Client: What chemical problem does this site pose?

Consultant: The target, a ribbon-helix-helix domain-containing protein from Candidatus Paracaedibacteraceae, presents a largely helical surface where greasy side chains lie among acidic ones. A binder has to cover the former without burying the latter unpartnered. Every structure and binding effect we discuss is a prediction, not a measurement.

Client: Here is the target: MSGIVKKSVDLFGHQTSVSMEKEFWAALDIIAKKDKKSIRQIILDVDTKRLQEGSVYNLSGSLRVHILEYILSECGPDEKNWNSFEKKYDTIF

And the starting design, a 94-residue minibinder: MSEVRRVRVAPLLRLIFLLAESLPENAERLVRFLVRFLRRRGYRITDIRAERLEDGGRLYVSVEKDGRRYEFVFEGPLETAEELEAVGKAVLAQ

Folding the sequences together gives this model.
Amino acid sequence: MSGIVKKSVDLFGHQTSVSMEKEFWAALDIIAKKDKKSIRQIILDVDTKRLQEGSVYNLSGSLRVHILEYILSECGPDEKNWNSFEKKYDTIF
Amino acid sequence: MSEVRRVRVAPLLRLIFLLAESLPENAERLVRFLVRFLRRRGYRITDIRAERLEDGGRLYVSVEKDGRRYEFVFEGPLETAEELEAVGKAVLAQ
């Protein structure tokens, strides 16, 4: 199968469905732990920003953008950040 | 022959490919990240090429490290493979 994982998240009293490949969920978990946030809090922050800015992406698309931007910023020239993220990510799979 | 045609892809590299599939307008950023990621690991990238499959496409990333040749293989939509090939060849030519 495609490896898409669907999760239901409560956002302001609404049950909202998010569908992403397991690879994205794993990345989001690492980001959440580093930022000392729950995955739900990250999803809420991304959804709020998406709606405020009039993004062309739905929620799952905006979460993928969030993961992209995190990787590009955290995996920059600092070799320590590269090794820490990569090690954690590869361990999940 | 020293090269295995299919090499198990590190999970982070697979994430990069999936991001490119999901966010095609960011293909150049992701290719430049991929090139930098591989170069930091001591690889020299020799080619990025796409292949049409019956039901989709395949991207090959050919590399050398310590005199050995490796090929990373990604499968997905043909459009993604073809765009990454085009962007990849342009980035490598710079």
């Amino acid at each position: 199968m495609s490896g898409i994982v669907k999760k239901s998240v409560d956002l302001f009293g609404h049950q909202t469905s998010v569908s992403m490949e397991k690879e994205f969920w794993a990345a989001l978990d690492i980001i959440a732990k580093k930022d000392k946030k729950s995955i739900r809090q990250i999803i809420l922050d991304v959804d709020t920003k998406r709606l405020q800015e009039g993004s062309v992406y739905n929620l799952s698309g905006s979460l993928r953008v969030h993961i992209l931007e995190y990787i590009l910023s955290e995996c920059g020239p600092d070799e320590k950040n590269w090794n820490s993220f990569e090690k954690k990510y590869d361990t999940i799979f | 022959m020293s090269e295995v045609r299919r090499v198990r892809v590190a999970p982070l590299l697979r994430l990069i490919f999936l991001l490119a599939e999901s966010l095609p307008e960011n293909a150049e950023r992701l290719v430049r990240f991929l090139v930098r990621f591989l170069r930091r690991r001591g690889y020299r990238i020799t080619d990025i090429r796409a292949e049409r499959l019956e039901d989709g496409g395949r991207l090959y990333v050919s590399v050398e490290k310590d005199g050995r040749r490796y090929e990373f293989v990604f499968e997905g939509p043909l459009e993604t493979a073809e765009e990454l090939e085009a962007v990849g060849k342009a980035v490598l030519a710079q």

How do they meet?

Consultant: Through two binder helices and the loop between them. The first helix lies against target F24 and Y89, the loop against Y57 and L68, and the second helix against L72 and W82. Each round makes substitutions in the baseline, the best design so far, and is judged against it.

Client: Do E25P and F37Y together do anything to binding at all?

Consultant: Yes, they are predicted to weaken it greatly. In the baseline, binder loop residue E25 hydrogen-bonds to target Y57, while F37 in the second helix rests on target W82 and E86. The variant has no reliable bound arrangement, and this round cannot apportion blame between the substitutions.

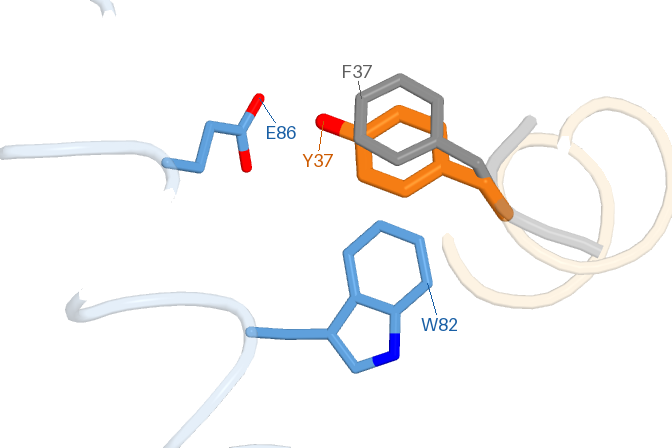
F37Y near target W82 and E86, with the variant laid onto the earlier design's pose, the old side chain gray, the new one orange and target residues blue. Each close-up shows one of several predicted models, with close polar atoms joined by dashes; the description keeps to bonds found in a majority of the models.

Client: Briefly: L18V and binding?

Consultant: It impairs predicted binding severely. L18, in the binder's first helix, touches target E21, E23 and F24. With valine, no convincing complex emerges. Valine is shorter and branches next to the backbone, so it may reach poorly and suit the helix less well.

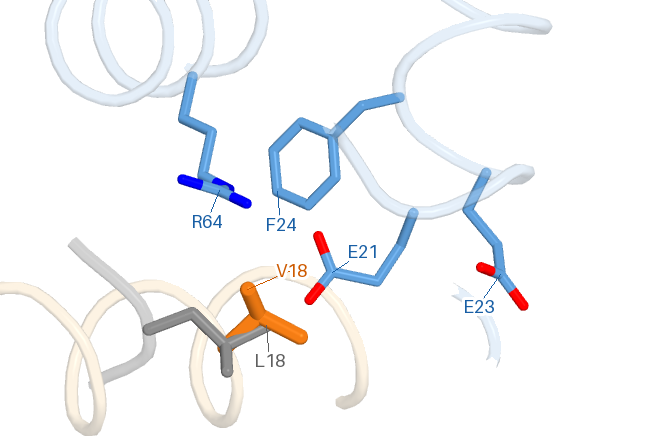
L18V with target E21, E23, F24 and R64.

Client: Should we consider L19V with R29W a downgrade from the baseline?

Consultant: Yes, a large predicted downgrade. Binder L19 in the first helix covers target F24 and L68; R29 in the second forms a salt bridge with target E69 and leans on L72. The variant's placement is uncertain. Shrinking a hydrophobic contact or trading a charge for a bulky ring could each be responsible.

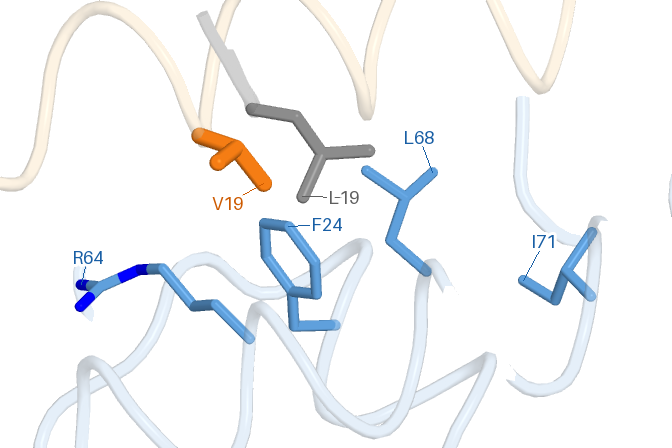
L19V with target F24, R64, L68 and I71.

Client: If we make E21R, do we lose affinity?

Consultant: Yes, predicted affinity falls. Binder E21, in the first helix, has no persistent target contact. Arginine there forms a salt bridge with the target's own E21, but binder L12 loses contact with target F85. An exposed ion pair competes with water and may be worth too little to offset that.

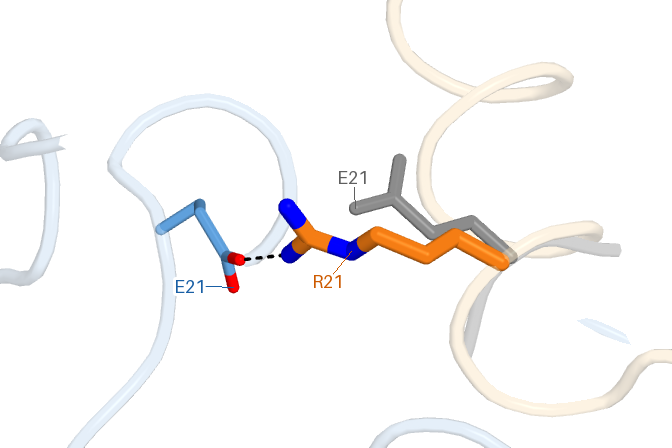
Binder substitution E21R with target E21.

Client: Would N26E hurt the binder's grip?

Consultant: Yes, modelled binding is much weaker. This binder loop position touches target L68 as either asparagine or glutamate. Elsewhere, binder L12 gains contact with target W82 and R41 hydrogen-bonds to target N83, while binder R14, L18 and R40 lose packing against target E23, E21 and W82, respectively. The local contact doesn't explain the drop.

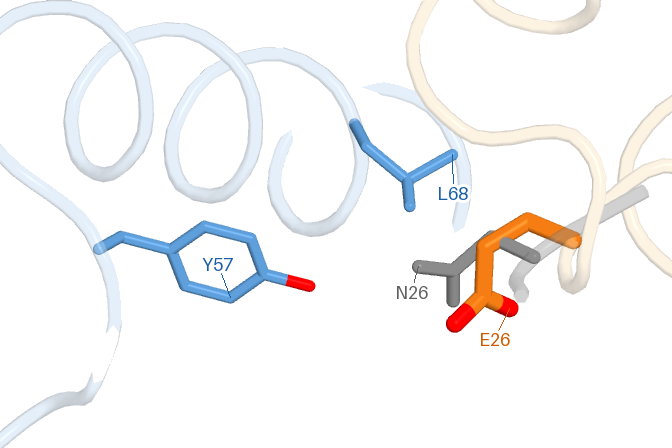
N26E with target Y57 and L68.

Client: Can L15A out-bind the baseline?

Consultant: No, it is predicted to fall far short. From the binder's first helix, L15 spans target E23, F24, I71 and Y89. The alanine variant finds no dependable position on the target. Alanine suits helices, so the likelier cause is the hollow left in a mostly hydrophobic cluster.

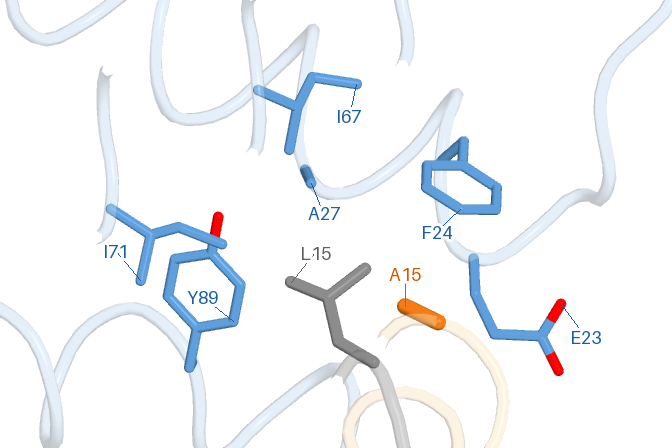
L15A with target E23, F24, A27, I67, I71 and Y89.

Client: Does P11V do anything to binding?

Consultant: Yes, it weakens computed binding sharply. Binder P11, early in the first helix, nestles against target Y89, D90 and F93. With valine, the binding mode is unresolved. Proline both restrains the backbone and offers a compact ring to aromatic neighbours, and either property might be missed.

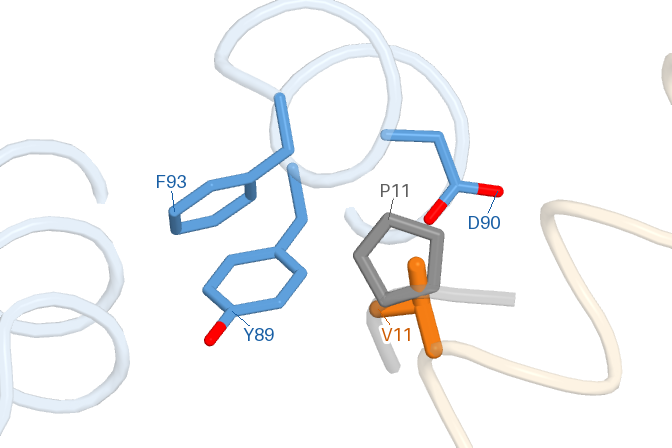
P11V near target Y89, D90 and F93, with the variant laid onto the earlier design's pose.

Client: Briefly: R14K plus R29A?

Consultant: They impair predicted binding heavily. In the binder's first helix, K14 still touches target E23 but lacks the arginine's salt bridge. A29 still touches target L72 but cannot pair with E69. The binder shifts: F33 reaches target F85 and R41 pairs with target D90, while P11 leaves Y89 and D90 and L12 leaves F85. The lost charge pairs plausibly matter, though neither is isolated.

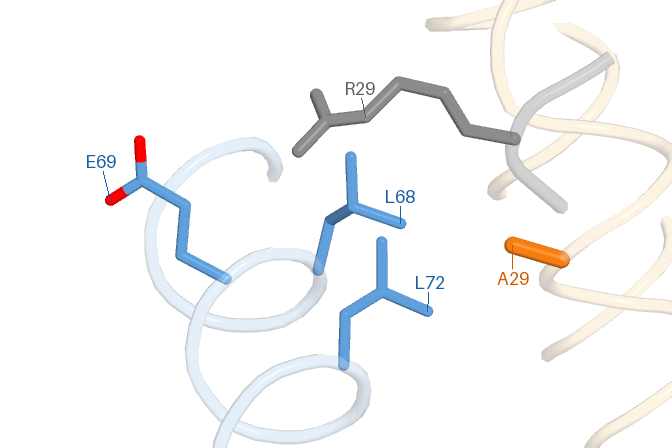
R29A with target L68, E69 and L72.

Client: Is P11A a downgrade from the baseline?

Consultant: Yes, a steep one in the predictions. Binder P11's contacts with target Y89, D90 and F93 give way to no well-defined complex. A smaller side chain fares no better than valine, which suggests that proline's ring or rigidity matters.

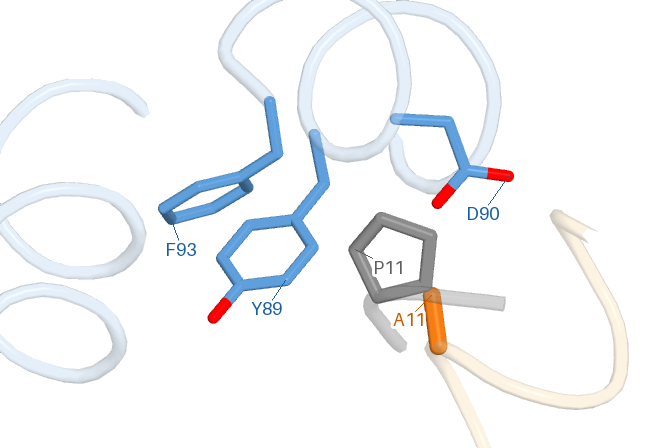
P11A near target Y89, D90 and F93, with the variant laid onto the earlier design's pose.

Client: If we make L18I, do we lose affinity?

Consultant: Yes, expected affinity falls a long way. Isoleucine keeps the contacts with target E23 and F24 but loses E21, and binder R14 stops packing against E23. It is leucine's size, yet branches near the backbone as valine does, so shape seems to be what counts.

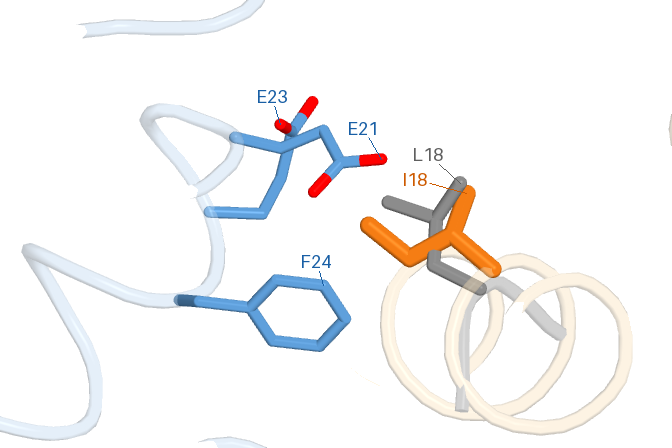
L18I with target E21, E23 and F24.

Client: Would R14H hurt the grip?

Consultant: Yes, predicted binding weakens markedly. Histidine touches and hydrogen-bonds to target S2 and E23, but arginine's salt bridge with E23 is gone. Binder P11 also loses target D90, L12 loses E86, and R40 loses its hydrogen bond to the target's P77 backbone. Histidine, shorter and usually neutral, may be a poorer partner for the acid.

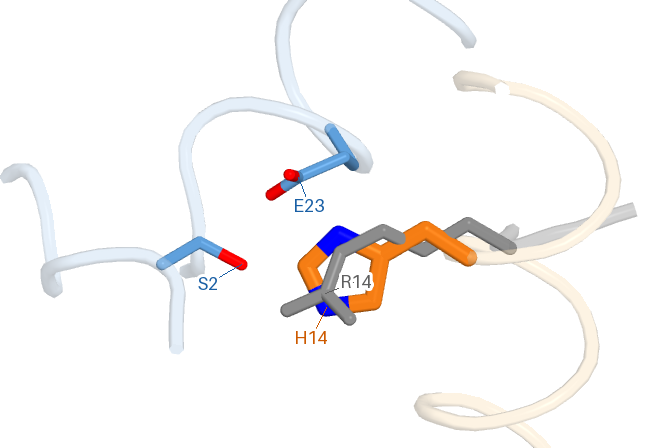
R14H with target S2 and E23.

Client: Can P11Y out-bind the baseline?

Consultant: No, its computed binding falls well short. Tyrosine keeps target F93, gives up Y89 and D90, and instead touches E23 and A26, hydrogen-bonding to the backbone of E23 and A27. The binder moves, taking L12 off target F85 and E86, and L15 off Y89. Tyrosine apparently cannot fit where proline does.

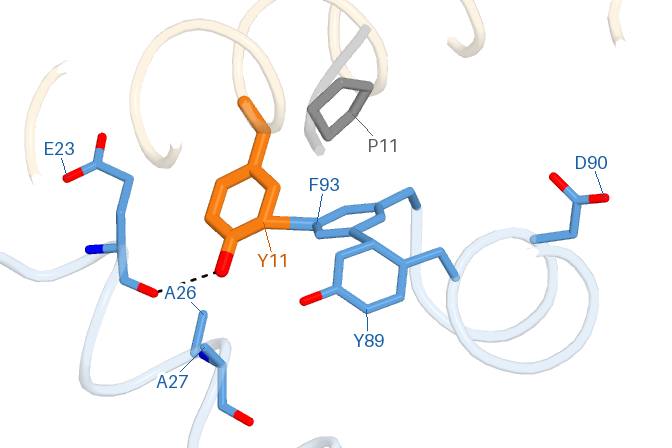
P11Y with target E23, A26, A27, Y89, D90 and F93.

Client: Does R41K do anything to binding at all?

Consultant: Yes, it is predicted to strengthen it, and becomes the baseline. From the binder's second helix, lysine forms the same salt bridge with target E86 as arginine. Binder R40 loses its hydrogen bond to the target's P77 backbone, so the contacts don't account for the gain. Perhaps the slimmer side chain fits more easily.

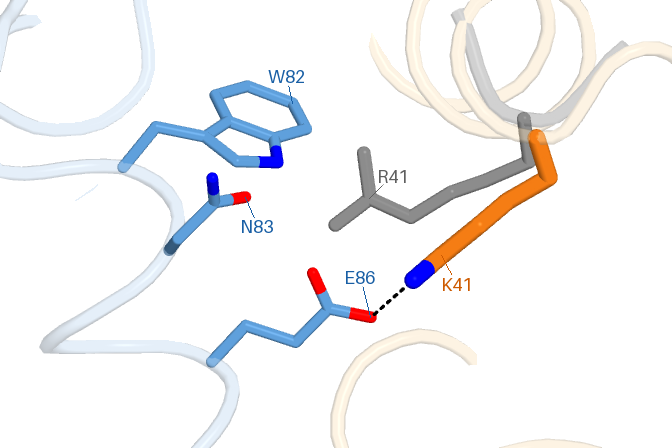
R41K with target W82, N83 and E86.

Client: Briefly: L30W and binding?

Consultant: It impairs modelled binding badly. L30, in the binder's second helix, lies against target L68, and with tryptophan the binder has no credible placement. The large, rigid ring probably crowds a space that leucine fills comfortably.

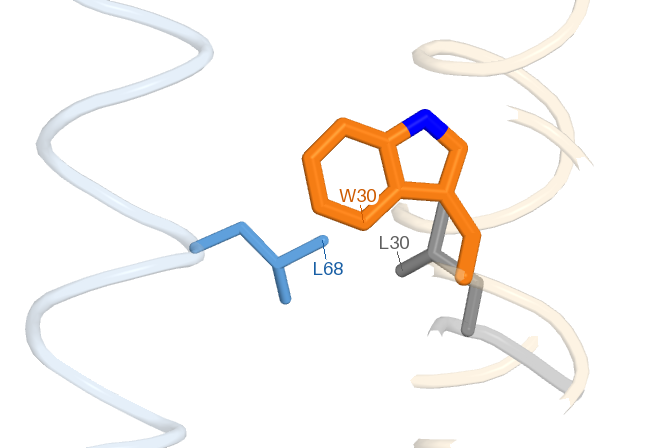
L30W with target L68.

Client: Should L12I with L30F count as a downgrade?

Consultant: Yes, a major predicted downgrade. In this baseline, binder L12 in the first helix contacts target F85, E86 and Y89, and L30 contacts L68. No trustworthy complex results. Crowding at position 30 would agree with the tryptophan result, but isoleucine's different branching could also be responsible.

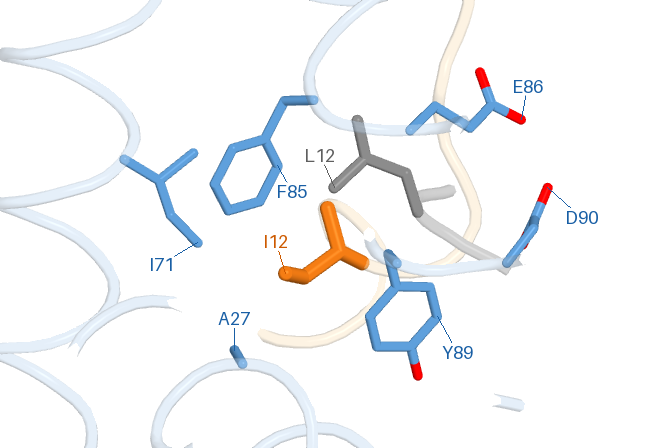
L12I with target A27, I71, F85, E86, Y89 and D90.

Client: If we make V7L and F37Y, do we lose affinity?

Consultant: No, predicted affinity rises, and both join R41K in the baseline. Binder loop position 7 has no lasting target contact before or after. Y37 keeps the packing against target W82 and E86 and adds a hydrogen bond to E86, while binder L12 gains a backbone hydrogen bond with target D90. A hydroxyl suits that acidic neighbour, but V7L may help indirectly, and F37Y is also in the first round's much weaker pair.

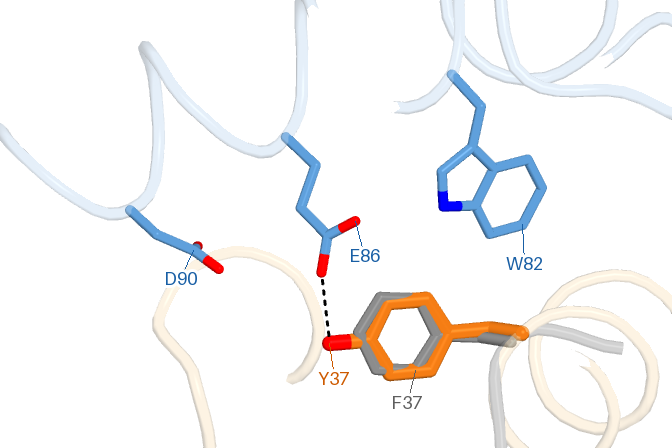
F37Y with target W82, E86 and D90.

Client: Would N26E hurt the grip of this baseline?

Consultant: No, binding is expected to hold steady, and the baseline stays. Glutamate again keeps the contact with target L68, and binder R36 gains a hydrogen bond to the target's C75 backbone. The same substitution is far worse in the starting design, so its effect seems to depend on the surrounding sequence.

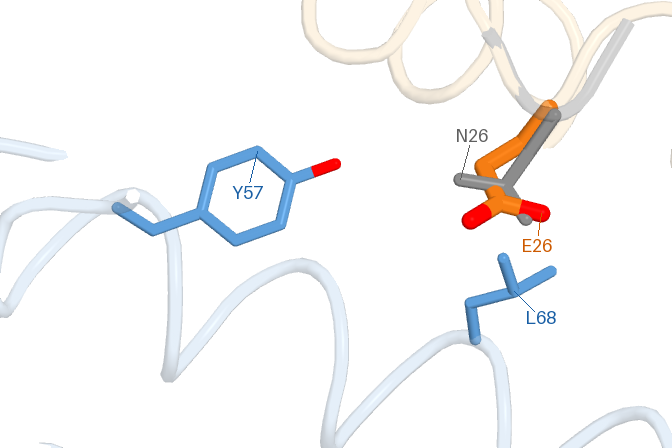
N26E with target Y57 and L68.

Client: Can E25P with N26E out-bind the baseline?

Consultant: No, the predictions have them roughly tied, so neither substitution is kept. Binder E25 packs against target Y57 and hydrogen-bonds to it, whereas proline only grazes it. E26 stays on target L68, though binder L23 loses that contact. The Y57 hydrogen bond looks dispensable here, so E25P is not always harmful.

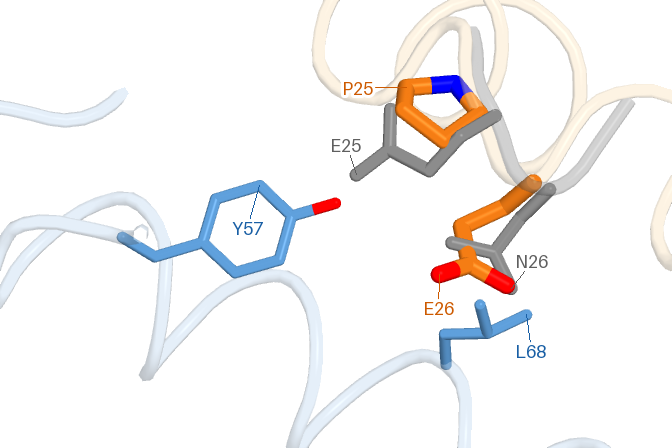
N26E and E25P with target Y57 and L68.

Client: Which design is best overall?

Consultant: The one carrying V7L, F37Y and R41K. It is predicted to bind better than the start, with a confidently modelled interface.

Its sequence is: MSEVRRLRVAPLLRLIFLLAESLPENAERLVRFLVRYLRRKGYRITDIRAERLEDGGRLYVSVEKDGRRYEFVFEGPLETAEELEAVGKAVLAQ

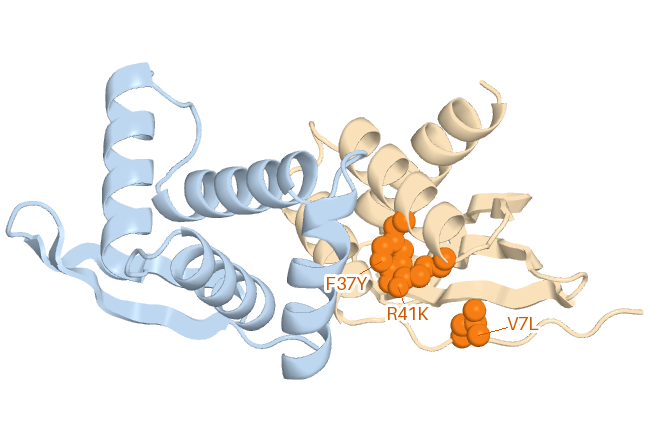
The whole final complex, with the target pale blue, the binder pale orange and side chains that differ from the start as orange spheres.

Client: So what does this target want from a binder?

Consultant: The predictions favor closely fitted hydrophobic side chains. That means proline at binder position 11 against target Y89, D90 and F93, leucines at 15 and 18 around target F24, and leucine at 30 against L68. Binder L12 and L19 also look worth keeping, though they change only in pairs. Binder S22, L23 and F33 add contacts but are untested.

Around that core, they favor partners for the target's acids: binder K41 and probably Y37 for E86, R29 for E69, and R40, also untested, for E79. Arginine is preferable to histidine at binder position 14, although it has no steady contact in the final complex. Binder loop positions 25 and 26 tolerate some change, but only in the improved design.

The predictions disfavor replacing P11, shrinking L15, branching near the backbone at 18 and bulky rings at 30. They also warn against choosing a substitution for a new salt bridge or hydrogen bond alone, since it can come at the cost of packing elsewhere.